The starting design was a 71-residue minibinder with three helices, modelled against a bacterial GTP pyrophosphokinase.

Target sequence: MLEKALILAAKAHTGQVDKGGAPYILHPIRVMLACEGEKEKIVALLHDTLEDTALTAADLRRAGFPEEIVQAVCCLTRGQKEDYMDYIARICENALAARVKYADLQDNLDIRRIPNPTERDFARIRKYEQAMKRITRSVKGGREHGALDTGTL

Starting design: MTREEFEREKQKAMDDASDEFEAILDVFADVSLEDVLAGKYSPEEGKAVLEMQKVIAKNERRVKRLRKRLR

Co-folded model of the target and the binder:
């Protein structure tokens, strides 16, 4: 399923570019590479497809993706009028979506891919940092990290 | 290795893998969405899938080695 998700995301994002002019698909790929589990990798690849492409949840089900994956992608898809922090709070209720959003926010906070950043860009970064604080609390809630032995904190 | 060093090396690994993916992606420029949903690929597309799997596995081995050094 991972390879199908990779190809599907690559096709769906064809022709899209990021703020630096690079192919947009490289963002989902980097988010996928930052995830450790196969379910997380699949969700990472697909996480912007319902928001930014013609793909629908029905298409994902038709492709054979498990409902857990489809629901996580839906969860990561912001409503057109949805307040951003409400969207983040909703993500925190889905553990799979939250782990992917953590990786997503890490990639979005990489200022190296924002040439000549404006005040609008810095405002967006501050918003993402606020979201990261909330998401980090959700991901850490299981106490799996202890004090020191994971490389993620 | 420190956590800071680990994160830098992990990012470098991810950047290298991203460059490898970029070189492969043109193969899929003409693939129909319906063929992808049905799991239908040309021989050239099938080869590109195998190359992407190798890039992912290479990246995972690299990050795994880095993580073992973190302690």
């Amino acid at each position: 399923m991972l390879e199908k998700a990779l190809i599907l995301a690559a096709k769906a994002h064809t022709g899209q570019v990021d703020k630096g002019g690079a192919p947009y698909i490289l963002h989902p790929i980097r988010v996928m590479l930052a995830c450790e589990g196969e379910k997380e990798k699949i969700v990472a690849l697909l996480h912007d497809t319902l928001e930014d492409t013609a793909l629908t949840a029905a298409d994902l089900r038709r492709a054979g993706f498990p409902e857990e994956i489809v629901q996580a992608v839906c969860c990561l898809t912001r409503g057109q009028k949805e307040d951003y922090m409400d969207y983040i709070a909703r993500i925190c209720e889905n553990a799979l979506a939250a782990r992917v959003k953590y990786a997503d926010l890490q990639d979005n906070l990489d200022i190296r891919r924002i040439p000549n950043p404006t005040e609008r860009d810095f405002a967006r970064i501050r918003k993402y940092e606020q979201a990261m604080k909330r998401i980090t609390r959700s991901v850490k809630g299981g106490r799996e990290h202890g004090a020191l032995d994971t490389g993620t904190l | 290795m420190t956590r800071e060093e680990f994160e830098r090396e992990k990012q470098k690994a991810m950047d290298d893998a991203s460059d490898e993916f970029e070189a492969i992606l043109d193969v899929f420029a003409d693939v129909s969405l319906e063929d992808v949903l049905a799991g239908k690929y040309s021989p050239e597309e099938g080869k590109a899938v195998l190359e992407m799997q190798k890039v992912i596995a290479k990246n995972e081995r690299r990050v795994k080695r880095l993580r073992k050094r973190l302690r």

The binder lay across a largely helical surface. Its F21, L25, F28, V36, Y41, M52 and I56 covered a hydrophobic patch that included target L2, L6, I7, L8, A10, I29 and M32. Its first loop made backbone hydrogen bonds to target K11, and salt bridges ringed the site. All structures and binding effects described here are computational predictions, not measurements.

Step 1 combined D15->N, V31->I, L37->A and R67->K, and its predicted effect on binding was neutral. Binder N15 gave up the salt bridge to target R112. In helix 2, A37 lost target L8 and D59 but formed a backbone hydrogen bond to target K4. Binder I31 rested on target I7, and K67 preserved the salt bridge to target E36. Gains and losses may have cancelled, and the starting design remained the incumbent.

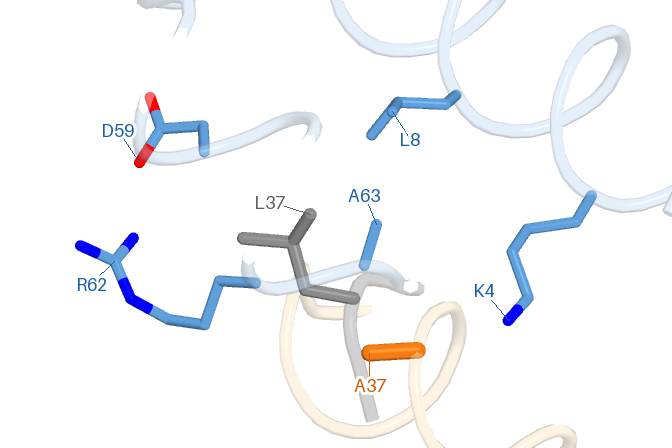
The L37->A edit near target K4, L8, D59, R62 and A63, with the old side chain gray, the new one orange and target residues blue. Dashes in these pictures mark polar contacts in a single prediction; the description keeps to bonds found in a majority of the models.

In step 2, F21->W, the predicted affinity declined sharply. The tryptophan, in helix 1, still met target L6, I29 and M32 but no longer L33. That small contact change hardly explains so large a loss, although the bulkier ring may have fitted poorly. The edit was dropped.

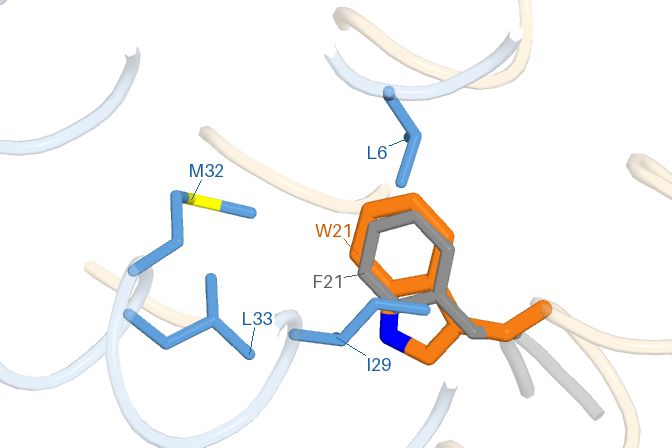
The F21->W edit with target L6, I29, M32 and L33.

The step 3 variant, carrying E22->Q, Q53->E, N59->L and R67->K, was predicted to bind far less strongly than the incumbent. Binder Q53 had hydrogen-bonded to target E3, whereas E53 put a like charge beside it. Binder K67 lost the bridge to target E36, Q22 only grazed target P23, and the whole pose shifted. Charge repulsion was a plausible contributor but was not isolated. None of the edits was kept.

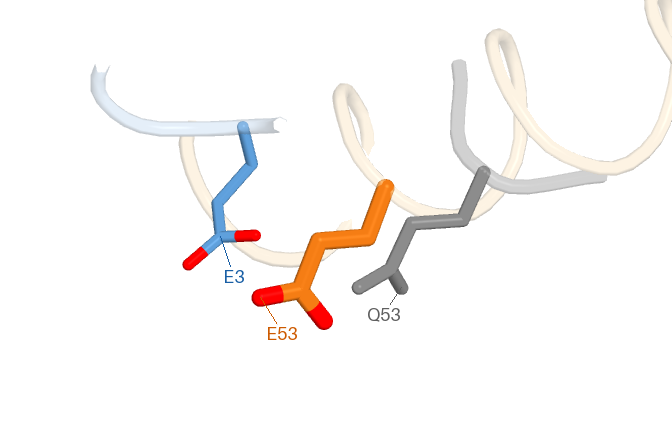
The Q53->E edit beside target E3.

In step 4, V36->R lowered predicted binding and was rejected. This helix 2 valine had sat against target I7 and L8. Arginine kept I7 but exchanged L8 for K11, and binder A29 lost its backbone hydrogen bond to that lysine. A long, positive side chain probably suited neither the hydrophobic patch nor the neighboring charge.

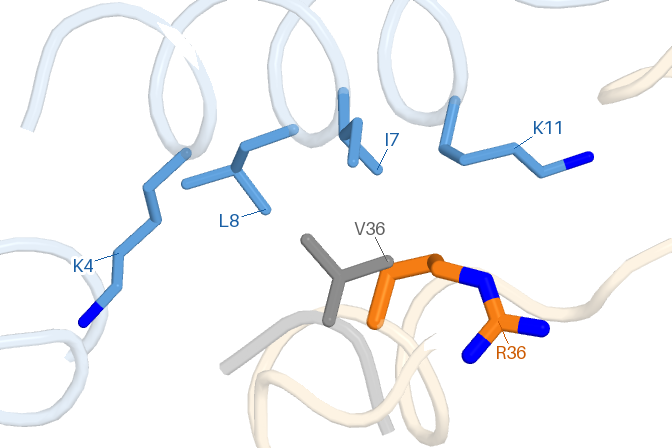
The V36->R edit with target K4, I7, L8 and K11.

For I56->F in step 5, modelled binding was higher. In helix 3, isoleucine had reached target L2 and M32, and phenylalanine added E3 and L6. The ring appeared to fill this space more completely, outweighing losses elsewhere that included the bridge from binder D15 to target R112. This variant became the incumbent.

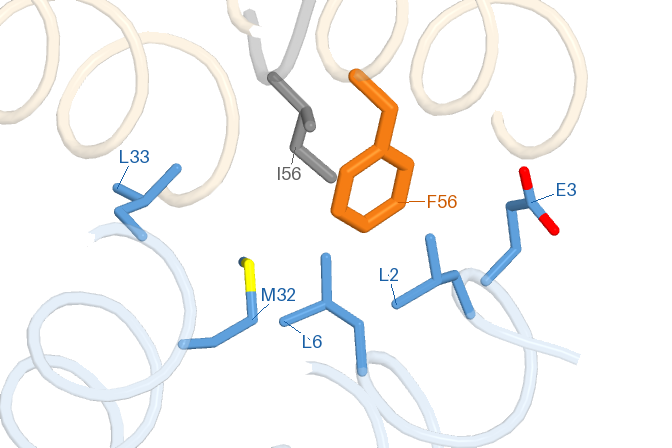
The I56->F edit with target L2, E3, L6, M32 and L33.

Step 6, Y41->V, was predicted to be strongly unfavorable for binding. The tyrosine had extended from a binder loop onto target I7, while valine made no lasting target contact. The backbone hydrogen bond from binder L37 to target K4 also disappeared. Valine was presumably too short to cover I7 or support the adjacent helix, and Y41 was retained.

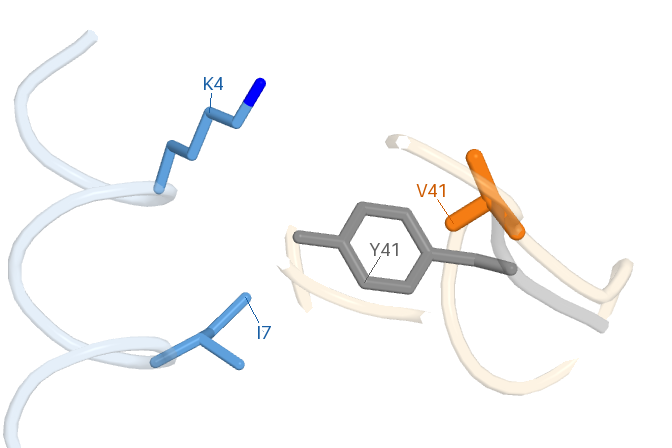
The Y41->V edit near target K4 and I7.

With Q53->R in step 7, the computed affinity improved. Arginine kept the packing against target E3 and added a salt bridge to it. Together with the glutamate in step 3, this suggested that a complementary charge mattered at binder position 53. The new incumbent carried both F56 and R53.

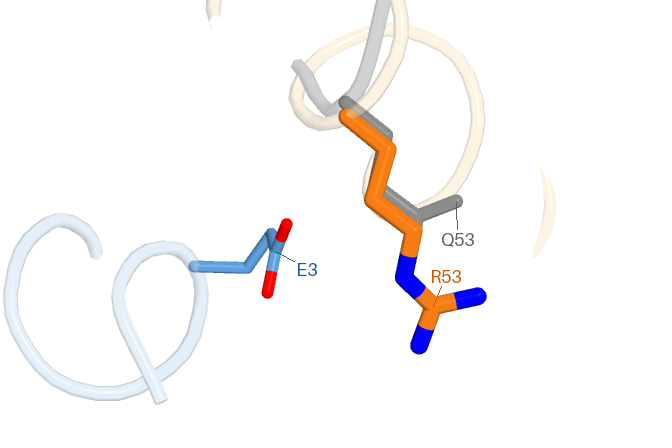
The Q53->R edit beside target E3.

The step 8 variant, with A17->E, E22->Y, L33->M and V36->I, was expected to bind less strongly than the incumbent. Several new side chains actually reached further: Y22 added target P23 and I25, M33 added target K11 and A12, and I36 also met K11. However, binder F28 lost its backbone hydrogen bond to K11, and E17 placed a charge against target L33. Crowding around K11 may have contributed, though no single edit could be blamed. The set was discarded.

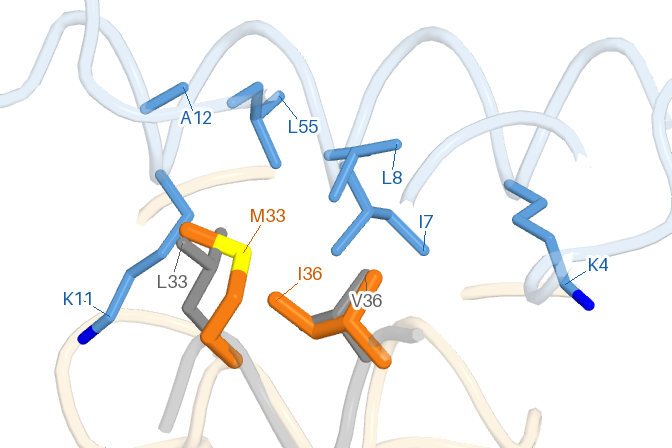
The L33->M and V36->I edits with target I7, L8, K11, A12 and L55.

In step 9, R3->S, K10->N, F21->V and R71->N greatly reduced predicted binding. Binder R3 and K10 had each formed a salt bridge with target D149, and both bridges vanished. Binder V21 kept target I29 but lost L6 and M32, while position 71 had no stable contact before or after. The loss of charge pairing, of hydrophobic packing or of both could have been responsible. The incumbent was unchanged.

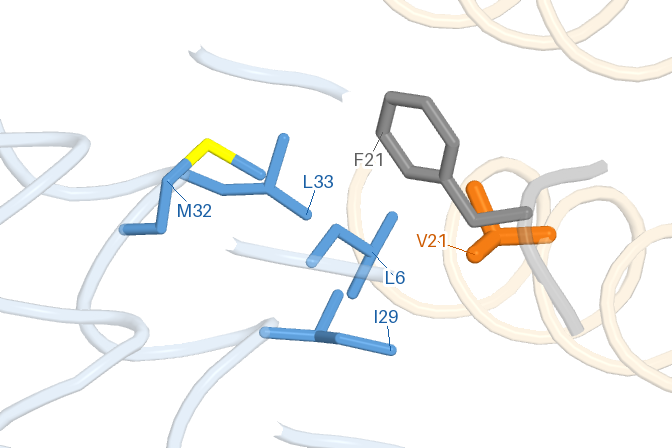
The F21->V edit with target L6, I29, M32 and L33.

For E7->Y, F21->L, L33->I and L37->I in step 10, predicted binding was higher. Binder Y7 packed against target D149, replacing a glutamate that had faced it with a like charge. In helix 2, I37 left target L8 and gained R62 and A63, while I33 moved from target L8 and L55 to K11. Binder L21 kept only target L6, so extensive packing there was apparently not essential. Relief of repulsion may have helped, but the credit could not be divided. All four edits were carried forward.

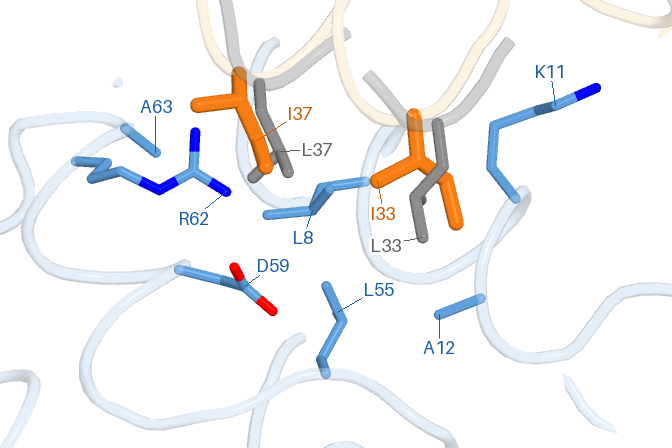
The L37->I and L33->I edits with target L8, K11, L55, D59, R62 and A63.

Step 11 introduced R3->Q, S18->T, V31->A and A57->K, with a neutral predicted effect. Binder positions 3 and 57 had no persistent target contact in either design. Binder T18 settled against target I29, and A31 lost its packing on target K11 but kept the backbone hydrogen bond, which needs no particular side chain. The edits were not adopted.

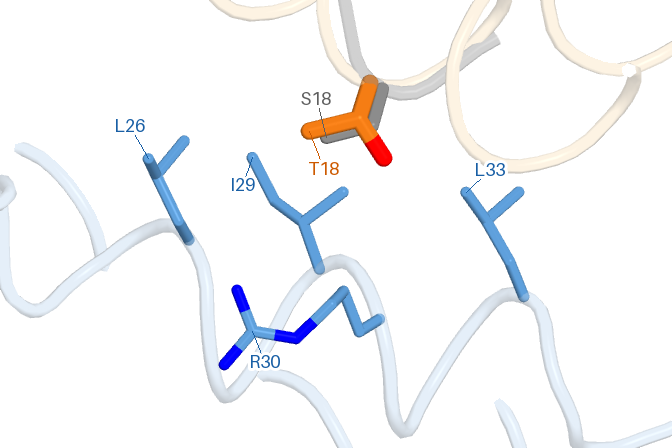
The S18->T edit near target L26, I29, R30 and L33.

With E22->K in step 12, the modelled affinity held steady. Both side chains lay against target L26, probably through their aliphatic stems, so the charge at this helix 1 position seemed to matter little. The incumbent kept E22.

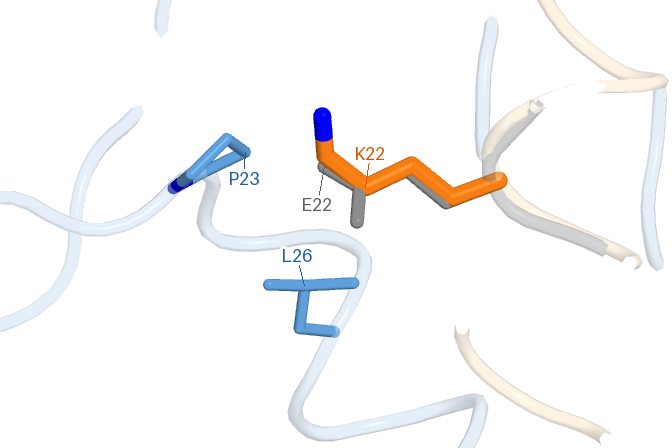
The E22->K edit near target P23 and L26.

The step 13 variant, bearing A17->V, A29->D, V49->K and F56->L, was predicted to bind more weakly than the incumbent and was set aside. Binder L56 retained target L2 and M32 but lost E3. Binder K49 brought a charge against hydrophobic target I7, while V17 and D29 kept their predecessors' contacts. The result agreed with the preference for a ring at position 56 seen in step 5, without testing it separately.

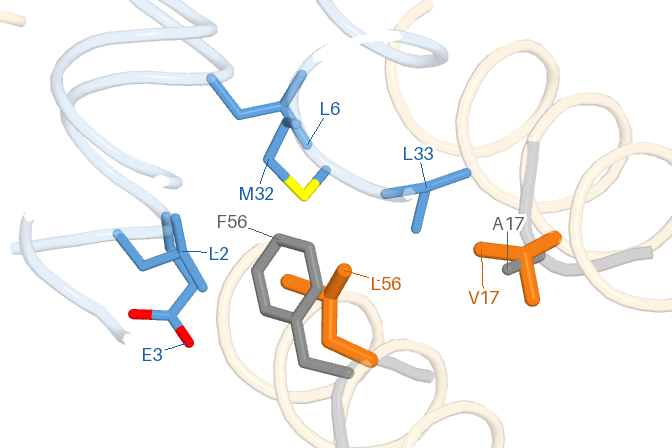
The F56->L and A17->V edits with target L2, E3, L6, M32 and L33.

In step 14, E22->D, F28->Y, D30->Q and I37->T lowered computed binding. The first three edits left their contacts unchanged. The smaller, more polar T37 no longer touched target D59, and binder E34 lost its salt bridge to target R62. A looser seating of helix 2 was one possible cause, although alanine at position 37 had been tolerated among the step 1 edits. The incumbent stood.

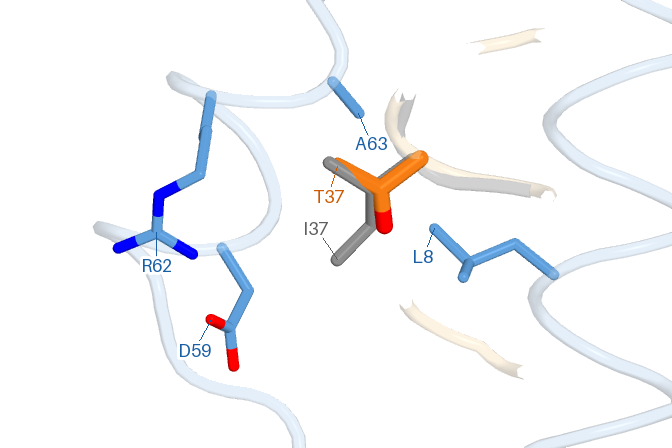
The I37->T edit with target L8, D59, R62 and A63.

For I33->T in step 15, predicted binding was steady. Isoleucine had leaned on target K11, whereas threonine only brushed target L8, K11 and L55. That packing appeared to contribute little, and the edit was not taken up.

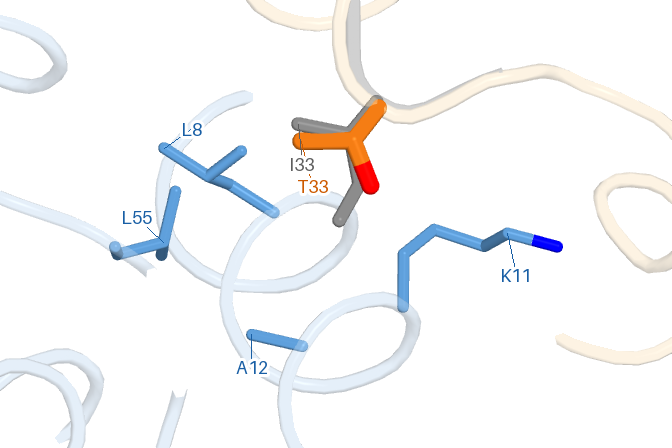
The I33->T edit near target L8, K11, A12 and L55.

Step 16, E22->M, was neutral for predicted binding and left the incumbent in place. Methionine spread beyond target L26 to P23, I25 and I29. The contacts did not explain why this wider hydrophobic coverage brought no benefit.

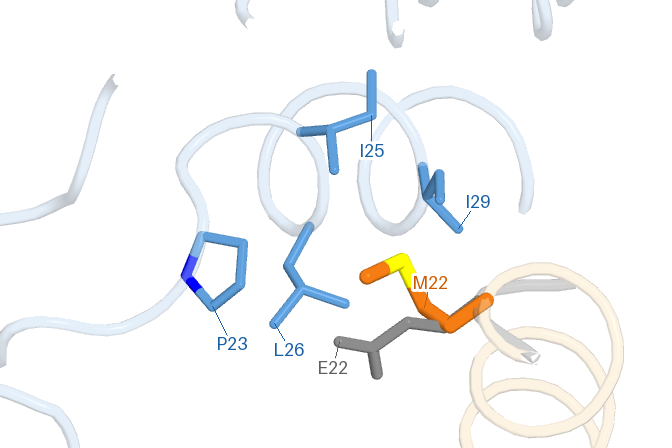
The E22->M edit with target P23, I25, L26 and I29.

The best design overall was the step 10 variant, which carried E7->Y, F21->L, L33->I, L37->I, Q53->R and I56->F. It was predicted to bind far better than the starting design, and its interface was modelled with confidence.

Final design: MTREEFYREKQKAMDDASDELEAILDVFADVSIEDVIAGKYSPEEGKAVLEMRKVFAKNERRVKRLRKRLR

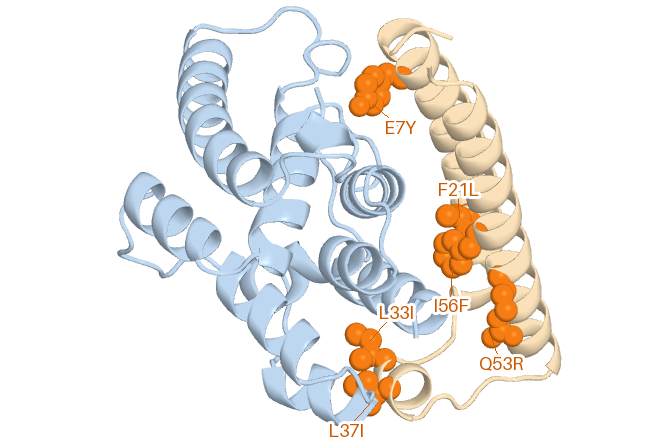
The final complex, with the target pale blue, the binder pale orange and the side chains that differ from the start as orange spheres.

Taken together, the predictions favored well-fitted hydrophobic cover of the target's first helix, supported by matched charges. The clearest evidence came from single edits in the binder: phenylalanine at 56 against target L2, E3 and M32, tyrosine at 41 over target I7, compact valine at 36 on target I7 and L8, and arginine at 53 paired with target E3. Binder L21, L25, F28 and M52 completed the hydrophobic face, and the backbone at 28, 29 and 31 held target K11. Less directly, the predictions supported positive residues at binder positions 10 and 67 facing target E36 and D149, an uncharged residue at 7, and E34 and I37 beside target R62.

The predictions disfavored tryptophan at binder position 21, arginine at 36 and valine at 41. With less certainty, they also argued against acidic residues next to target E3 or D149. Binder positions 22 and 33 tolerated substitution, and added contacts alone did not ensure stronger predicted binding.